The target is a stress responsive A/B barrel domain protein.

Target sequence: MNESQFMHVVAFTLKPGVSREDPRAQAAATITSGHPAAIPEIATWYCGWDITHRPDSADFLLVSTFDTAADCETFQSHPEHQRGKEAWRQIATWMVADILPCGGEHS

Starting antibody Fv, with heavy (H:) and light (L:) chains each numbered sequentially: VH: QVQLVQSGAEVKKPGASVKVSCKAFGYSFTKRELHWVRQAPGQGLEWVGWINPLIGIANYAQKFQGRVTMTRDTSISTAYMELSRLRSDDTAVYYCARDLRAGSGLDIWGQGTMVTVSS VL: DIQMTQSPSSVSASVGDRVTIACRASESTNLPANWYQQRPGKAPQLLIYANSKLHSGVPSRFSGSGSGTDFTLTINSLQPEDFATYYCQQATINSVTFGGGTKLEIK

Here is the predicted structure of the unmutated complex.
């Protein structure tokens, strides 16, 4: 009934002096957007740039799901994912949340 | 037995809108992305867009931007595609299809919904 | 935007023949191609994914190959049930492109 997927969420914050228009930031986002095509363990994938630019906003958000934690572990070690992490590491820091999302709770 | 069951055939006049439904059975509706693909009579397959049923976010083919809306109701495991400002060349069979895994191929297809737009 | 050019548009063949269908992407994205079979009056069915992997239940007489921009589907020893239309498909970031189709007819 309330079938939850393993949800892996990453919020990236660009380092001081790095804008979203920086070619390195655009390249990192492009690499991340392409992960589903190369990494079969990914069940669903959505990412994009923050649009509100609030003082406490992250810059780029990734929302992904996996059928199991083991699938997420396989994703984490995948060479294409490691390439994406390396691209981000040069220009950003990030926070990770791994959750089992609720199935649309009624109040 | 995994399946997608679509709403019945529609006949519309130019300028109207159509909303096609697609109900999922036999799998967790929110675990896979759902695509919409159409096929005009005698023609090939044309991708319309996809929706993530968990969070309700959709991406549309550029050709349909501004005319298509994809939604879902997770409580009844049903996705919807609404196409507005219909023209005669929108006449097609519209399919919903489940993505096996993100970008890995459409492994389960609905039976199709014929939408006829007569001028 | 990837364009997928599929050839030939139609082919006549006999039971037992070997048939090869080609699909060319307008640019190299290092993304895999998928193949679908559509019998008259029916929805398409997934045949091959990730360039060369057979979907569950697909006979071994079907094979896929290719990379970069050039992809092929091969049917060895054509059977009566194989007379159908075949489509290639490539996914890109946030979009999907199908080839124009190849109609396979009995000679």
């Amino acid at each position: 009934m309330n079938e939850s997927q393993f949800m892996h969420v990453v919020a990236f914050t660009l380092k001081p002096g790095v804008s979203r228009e920086d070619p390195r930031a655009q390249a990192a986002a492009t690499i991340t957007s392409g992960h589903p095509a190369a990494i079969p363990e990914i069940a669903t994938w959505y990412c994009g740039w923050d649009i509100t630019h609030r003082p406490d906003s992250a810059d780029f958000l990734l929302v992904s799901t996996f059928d199991t934690a083991a699938d997420c572990e396989t994703f984490q070690s995948h060479p294409e994912h490691q390439r994406g992490k390396e691209a981000w590491r040069q220009i950003a820091t990030w926070m990770v949340a791994d959750i089992l999302p609720c199935g649309g709770e009624h109040s | 037995q995994v399946q997608l069951v679509q709403s019945g055939a529609e006949v519309k006049k130019p300028g109207a809108s159509v909303k096609v439904s697609c109900k999922a059975f036999g799998y967790s509706f929110t675990k896979r992305e759902l695509h919409w693909v159409r096929q005009a009579p005698g023609q090939g397959l044309e991708w319309v867009g996809w929706i993530n049923p968990l969070i309700g976010i959709a991406n549309y083919a550029q050709k349909f931007q501004g005319r298509v809306t994809m939604t879902r109701d997770t409580s009844i495991s049903t996705a919807y595609m609404e196409l507005s400002r219909l023209r005669s060349d929108d006449t097609a069979v519209y399919y919903c299809a489940r993505d096996l895994r993100a970008g890995s191929g459409l492994d389960i297809w609905g039976q199709g919904t014929m939408v006829t737009v007569s001028s | 935007d990837i364009q997928m050019t599929q050839s030939p548009s139609s082919v006549s063949a006999s039971v037992g023949d070997r048939v090869t269908i080609a699909c060319r992407a307008s640019e190299s994205t290092n993304l895999p191609a998928n193949w679908y079979q559509q019998r008259p009056g029916k929805a398409p069915q997934l045949l091959i994914y990730a360039n060369s992997k057979l979907h569950s239940g697909v006979p071994s007489r079907f094979s896929g190959s290719g990379s970069g921009t050039d992809f092929t589907l091969t049917i060895n020893s054509l059977q009566p049930e194989d007379f159908a239309t075949y489509y290639c498909q490539q996914a890109t970031i946030n979009s999907v492109t199908f080839g124009g189709g190849t109609k396979l007819e009995i000679k």

Nothing here is measured, and all structures and effects on binding are computed predictions.

Step 1 evaluates H:arginine 32 to tyrosine with H:alanine 102 to leucine, and the variant is a far looser predicted binder than the start. H:Arg32 originally forms a salt bridge with target Asp67, while H:Ala102 fits against target Pro36 and Thr44. The variant cannot be placed reliably, but lost charge and added bulk are both plausible causes.

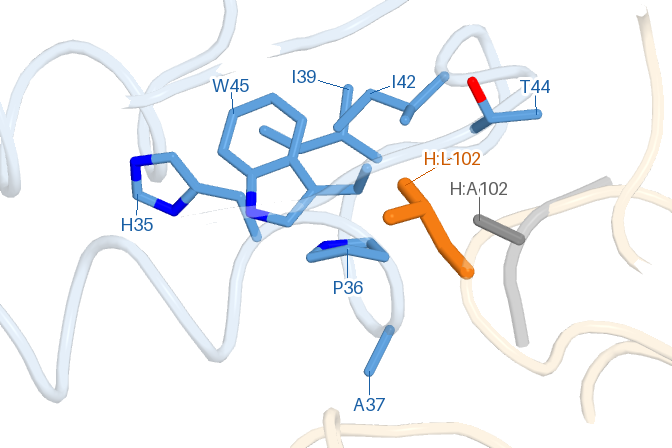
H:alanine 102 (gray) to leucine (orange), overlaid on the starting pose near target Pro36 and Thr44 (blue). Dashes in these pictures mark polar contacts in a single prediction; the text goes by what most predictions agree on, which may be fewer bonds.

For step 2, H:leucine 54 to isoleucine with H:arginine 101 to glutamine, the prediction is a large loss in affinity. H:Leu54 rests against target Pro101, and H:Arg101 pairs with target Asp67 and hydrogen-bonds to the target Glu41 backbone. The new contacts are uncertain, although neutral glutamine cannot keep a salt bridge.

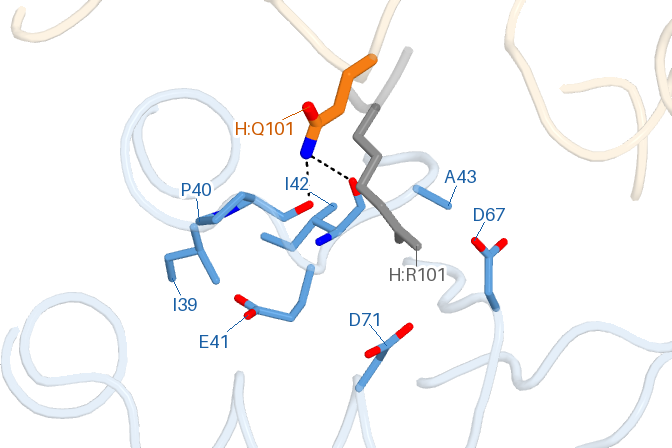
H:arginine 101 to glutamine, beside target Glu41 and Asp67.

Carrying H:asparagine 52 to methionine and H:arginine 101 to serine, the modelled step 3 complex appears less stable than the starting one. H:Asn52 only grazes target Thr44, so losing the arginine's polar contacts may matter more, but no dependable structure confirms this.

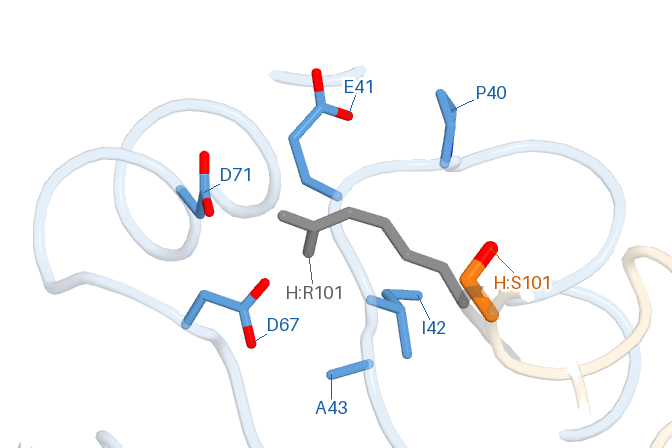
H:arginine 101 to serine, near target Pro40, Glu41 and Asp67.

In step 4, H:alanine 102 to isoleucine makes predicted binding much weaker. Besides its packing, H:Ala102 shares a backbone hydrogen bond with target Ala43. The variant's binding mode is unresolved, but such a close approach probably leaves little room for a branched side chain.

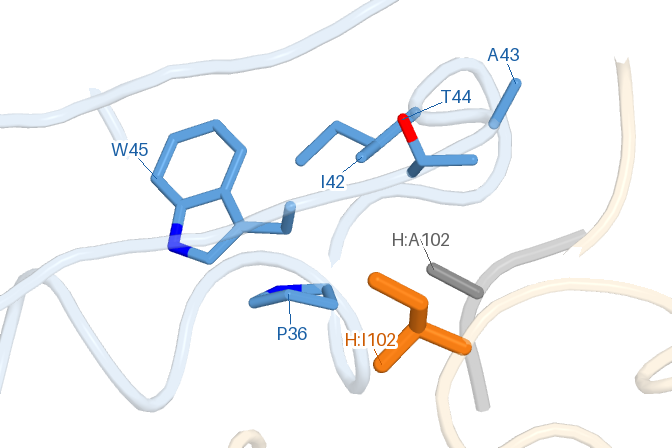
H:alanine 102 to isoleucine, among target Pro36, Ala43 and Thr44.

Step 5 tests H:isoleucine 55 to tyrosine, and the result is expected to bind far more loosely than the start. H:Ile55 has no persistent target contact and the variant has no clear placement, so contacts do not explain the loss.

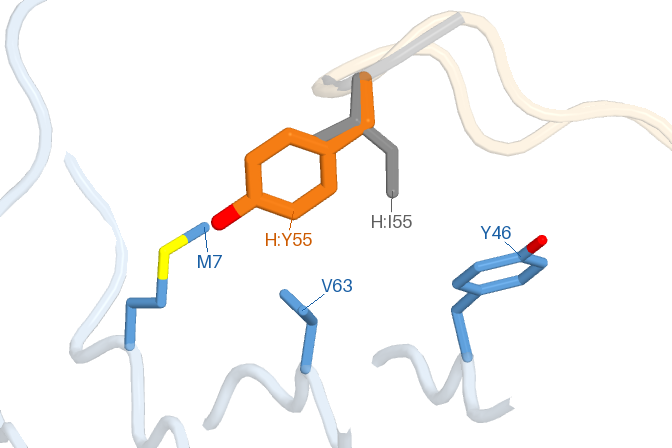
H:isoleucine 55 to tyrosine, overlaid on the starting pose near target Met7, Tyr46 and Val63.

The estimate for step 6, H:alanine 102 to glutamate with L:isoleucine 93 to serine, is a steep drop in affinity. No trustworthy complex emerges. Glutamate may force bulk and charge against target Pro36 and Thr44, while serine may give up the packing of L:Ile93 against target Ser33.

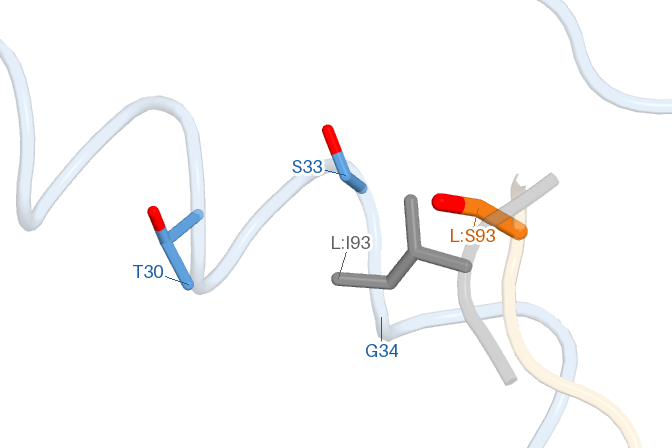
L:isoleucine 93 to serine, overlaid on the starting pose beside target Ser33 and Gly34.

With H:lysine 31 to asparagine and H:glutamate 33 to histidine, the step 7 complex is computed to be less stable. In the start, H:Lys31 lies against target Gln5, while H:Glu33 contacts target Thr44 and hydrogen-bonds to the target Trp45 backbone. Histidine may not reproduce that bond, though the new geometry is uncertain.

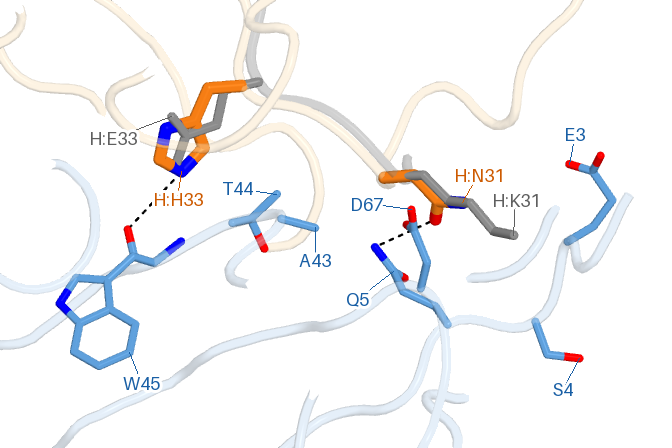
H:lysine 31 to asparagine and H:glutamate 33 to histidine, near target Gln5, Thr44 and Trp45.

In step 8, H:phenylalanine 29 to leucine makes predicted binding stronger, and this variant becomes the current lead. Neither side chain touches the target consistently, so contacts do not account for the gain. An indirect effect on the shape of CDR-H1 is possible.

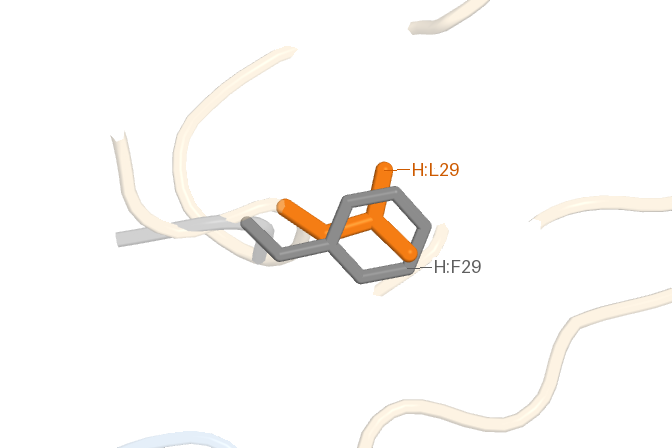
H:phenylalanine 29 to leucine, with no target residue close enough to show.

Step 9 examines H:arginine 101 to leucine with L:isoleucine 93 to glutamine, giving a far looser predicted binder than the current lead. In that lead, H:Arg101 only brushes target Pro40, Ile42 and Ala43, and L:Ile93 meets target Ser33. With the variant's placement unresolved, these modest contacts leave the size of the loss unexplained.

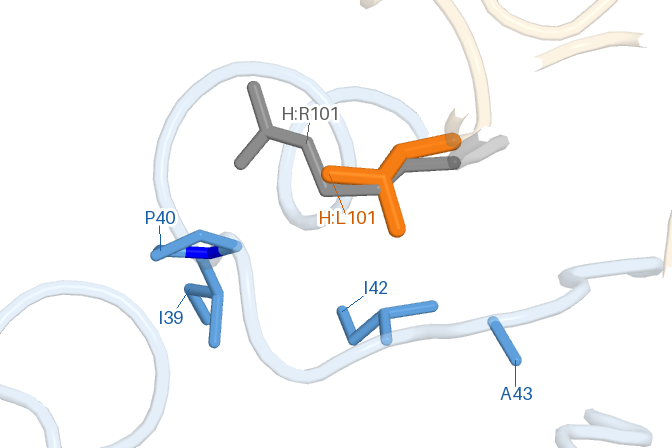
H:arginine 101 to leucine, overlaid on the lead's pose near target Pro40, Ile42 and Ala43.

For step 10, H:isoleucine 57 to leucine with H:arginine 101 to leucine, a large loss in affinity is expected. H:Ile57 sits against target Tyr46, and the new contacts cannot be assigned. The mutation shared with step 9 casts suspicion on removing the arginine, without isolating it.

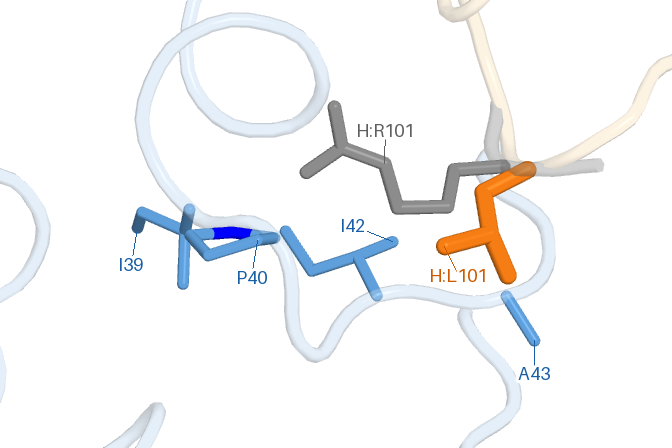
H:arginine 101 to leucine, beside target Ile39, Pro40 and Ile42.

Bearing H:arginine 101 to tryptophan and L:isoleucine 93 to glutamine, the modelled step 11 complex appears much less stable than the current lead. Its geometry is unreliable, but a rigid ring may suit the target's Pro40 loop less well than a flexible, charged arginine.

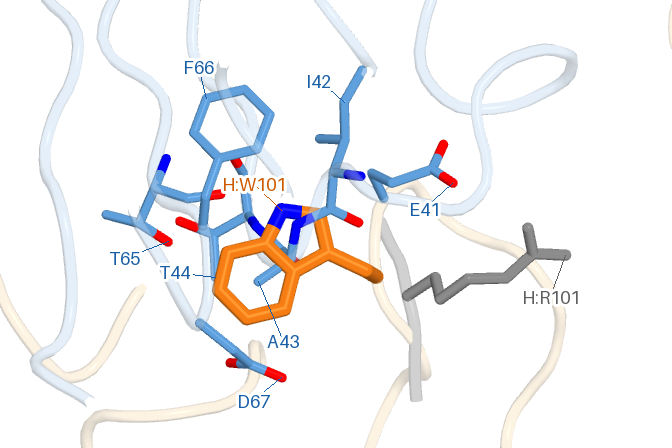
H:arginine 101 to tryptophan, overlaid on the lead's pose near target Ala43 and Asp67.

In step 12, H:isoleucine 57 to valine with H:glycine 103 to phenylalanine makes predicted binding much stronger, and both join H:Leu29 in the current lead. H:Val57 keeps the contact with target Tyr46, while H:Phe103 reaches target Pro36, where glycine made no lasting contact. H:Ile55 also gains packing against target Val63, and L:Ile93 against target Tyr46. More buried nonpolar surface is a likely reason, though neither mutation can be credited alone.

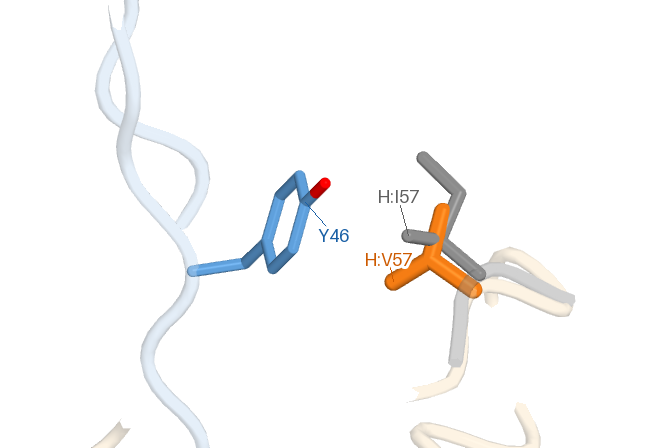
H:isoleucine 57 to valine, beside target Tyr46.

Step 13 evaluates H:glutamate 33 to glutamine, and the variant is predicted to bind far more loosely than the current lead. H:Gln33 still contacts target Thr44, but the hydrogen bond to the target Trp45 backbone disappears, and H:Ile55 leaves target Val63. Because the two side chains are similar in size, the carboxylate, a stronger hydrogen-bond acceptor, appears to be what matters.

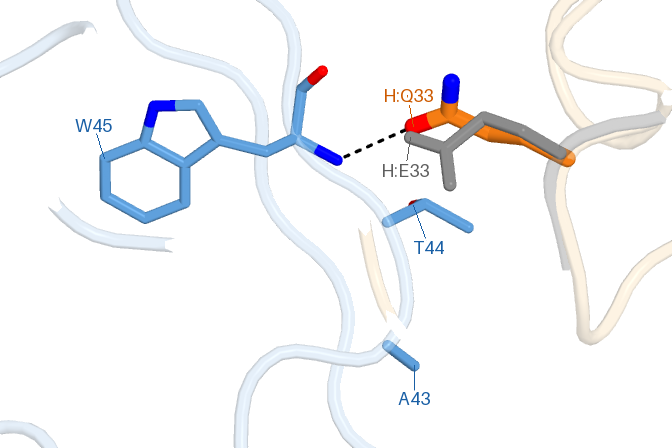
H:glutamate 33 to glutamine, next to target Thr44 and Trp45.

The prediction for step 14, H:asparagine 52 to aspartate with H:valine 57 to tryptophan, is a sharp fall in affinity. H:Asp52, like the asparagine, only skims target Thr44. H:Trp57 retains target Tyr46 and adds target Val63, but H:Ile55 loses a contact with that tyrosine. The large ring may displace its neighbor, or the new charge may be poorly accommodated.

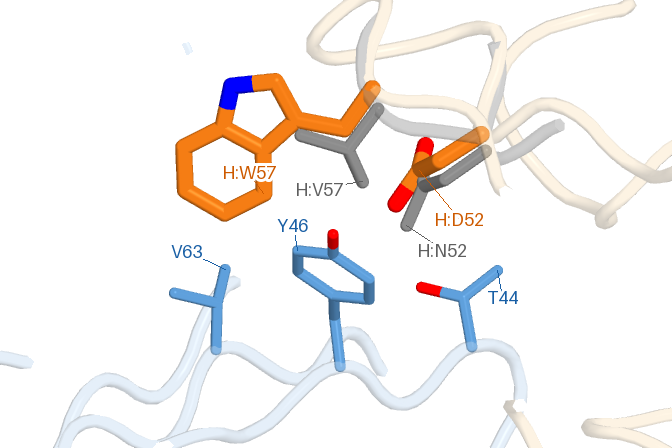
H:valine 57 to tryptophan and H:asparagine 52 to aspartate, near target Thr44, Tyr46 and Val63.

Carrying L:leucine 31 to phenylalanine and L:isoleucine 93 to glutamine, the modelled step 15 complex appears more stable and becomes the current lead. L:Leu31 hardly reaches target Ala37, whereas L:Phe31 lies against both Gly34 and Ala37 of the target helix. L:Gln93 preserves packing with target Tyr46 and adds a hydrogen bond to the target Cys47 backbone. Together these gains seem to outweigh the contacts lost by H:Ile55 with target Tyr46 and Val63, and by H:Phe103 with target Pro36.

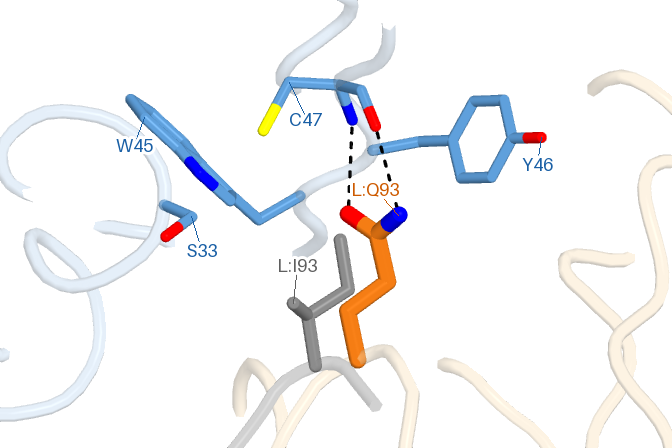
L:isoleucine 93 to glutamine, beside target Tyr46 and Cys47.

The step 15 variant ranks highest overall, with predicted binding far stronger than the start. It carries H:Leu29, H:Val57, H:Phe103, L:Phe31 and L:Gln93.

Final sequence: VH: QVQLVQSGAEVKKPGASVKVSCKAFGYSLTKRELHWVRQAPGQGLEWVGWINPLIGVANYAQKFQGRVTMTRDTSISTAYMELSRLRSDDTAVYYCARDLRAFSGLDIWGQGTMVTVSS VL: DIQMTQSPSSVSASVGDRVTIACRASESTNFPANWYQQRPGKAPQLLIYANSKLHSGVPSRFSGSGSGTDFTLTINSLQPEDFATYYCQQATQNSVTFGGGTKLEIK

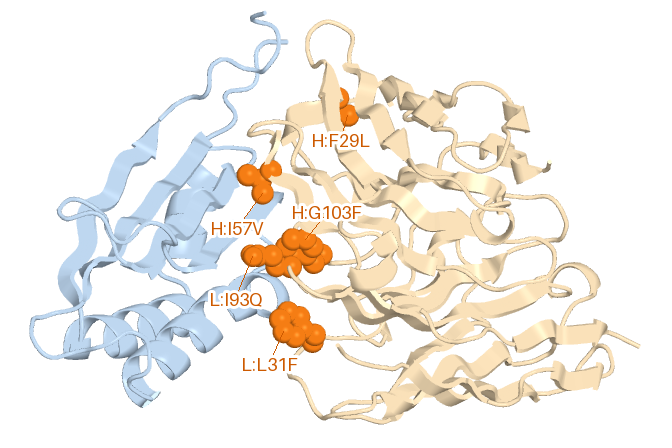
The final complex, with the target pale blue, the binder pale orange and the mutated side chains as orange spheres.

The predictions favor a binder that hydrogen-bonds to the backbone of the target strand from Ala43 to Cys47 and surrounds those bonds with nonpolar packing. The bonds come from a small H:Ala102 at target Ala43, the H:Glu33 carboxylate at target Trp45 and the L:Gln93 amide at target Cys47. H:Trp50 and a compact H:Val57 cover target Tyr46, and H:Leu54 meets target Met7 and Pro101. Aromatic rings suit H:103, which now contacts target Trp45, and L:31, over the target helix. Nearby, H:Arg32 supplies positive charge for target Asp67, H:Thr30 hydrogen-bonds to target Gln5, and H:Arg101 to the target Pro40 backbone. Leucine is favored at H:29 without a steady contact, and it is the only retained mutation tested alone.

The predictions disfavor enlarging H:Ala102, neutralizing H:Glu33 and placing tyrosine at H:55. They also argue against replacing H:Arg101 and against combining H:Trp57 with H:Asp52, although that evidence comes only from paired mutations.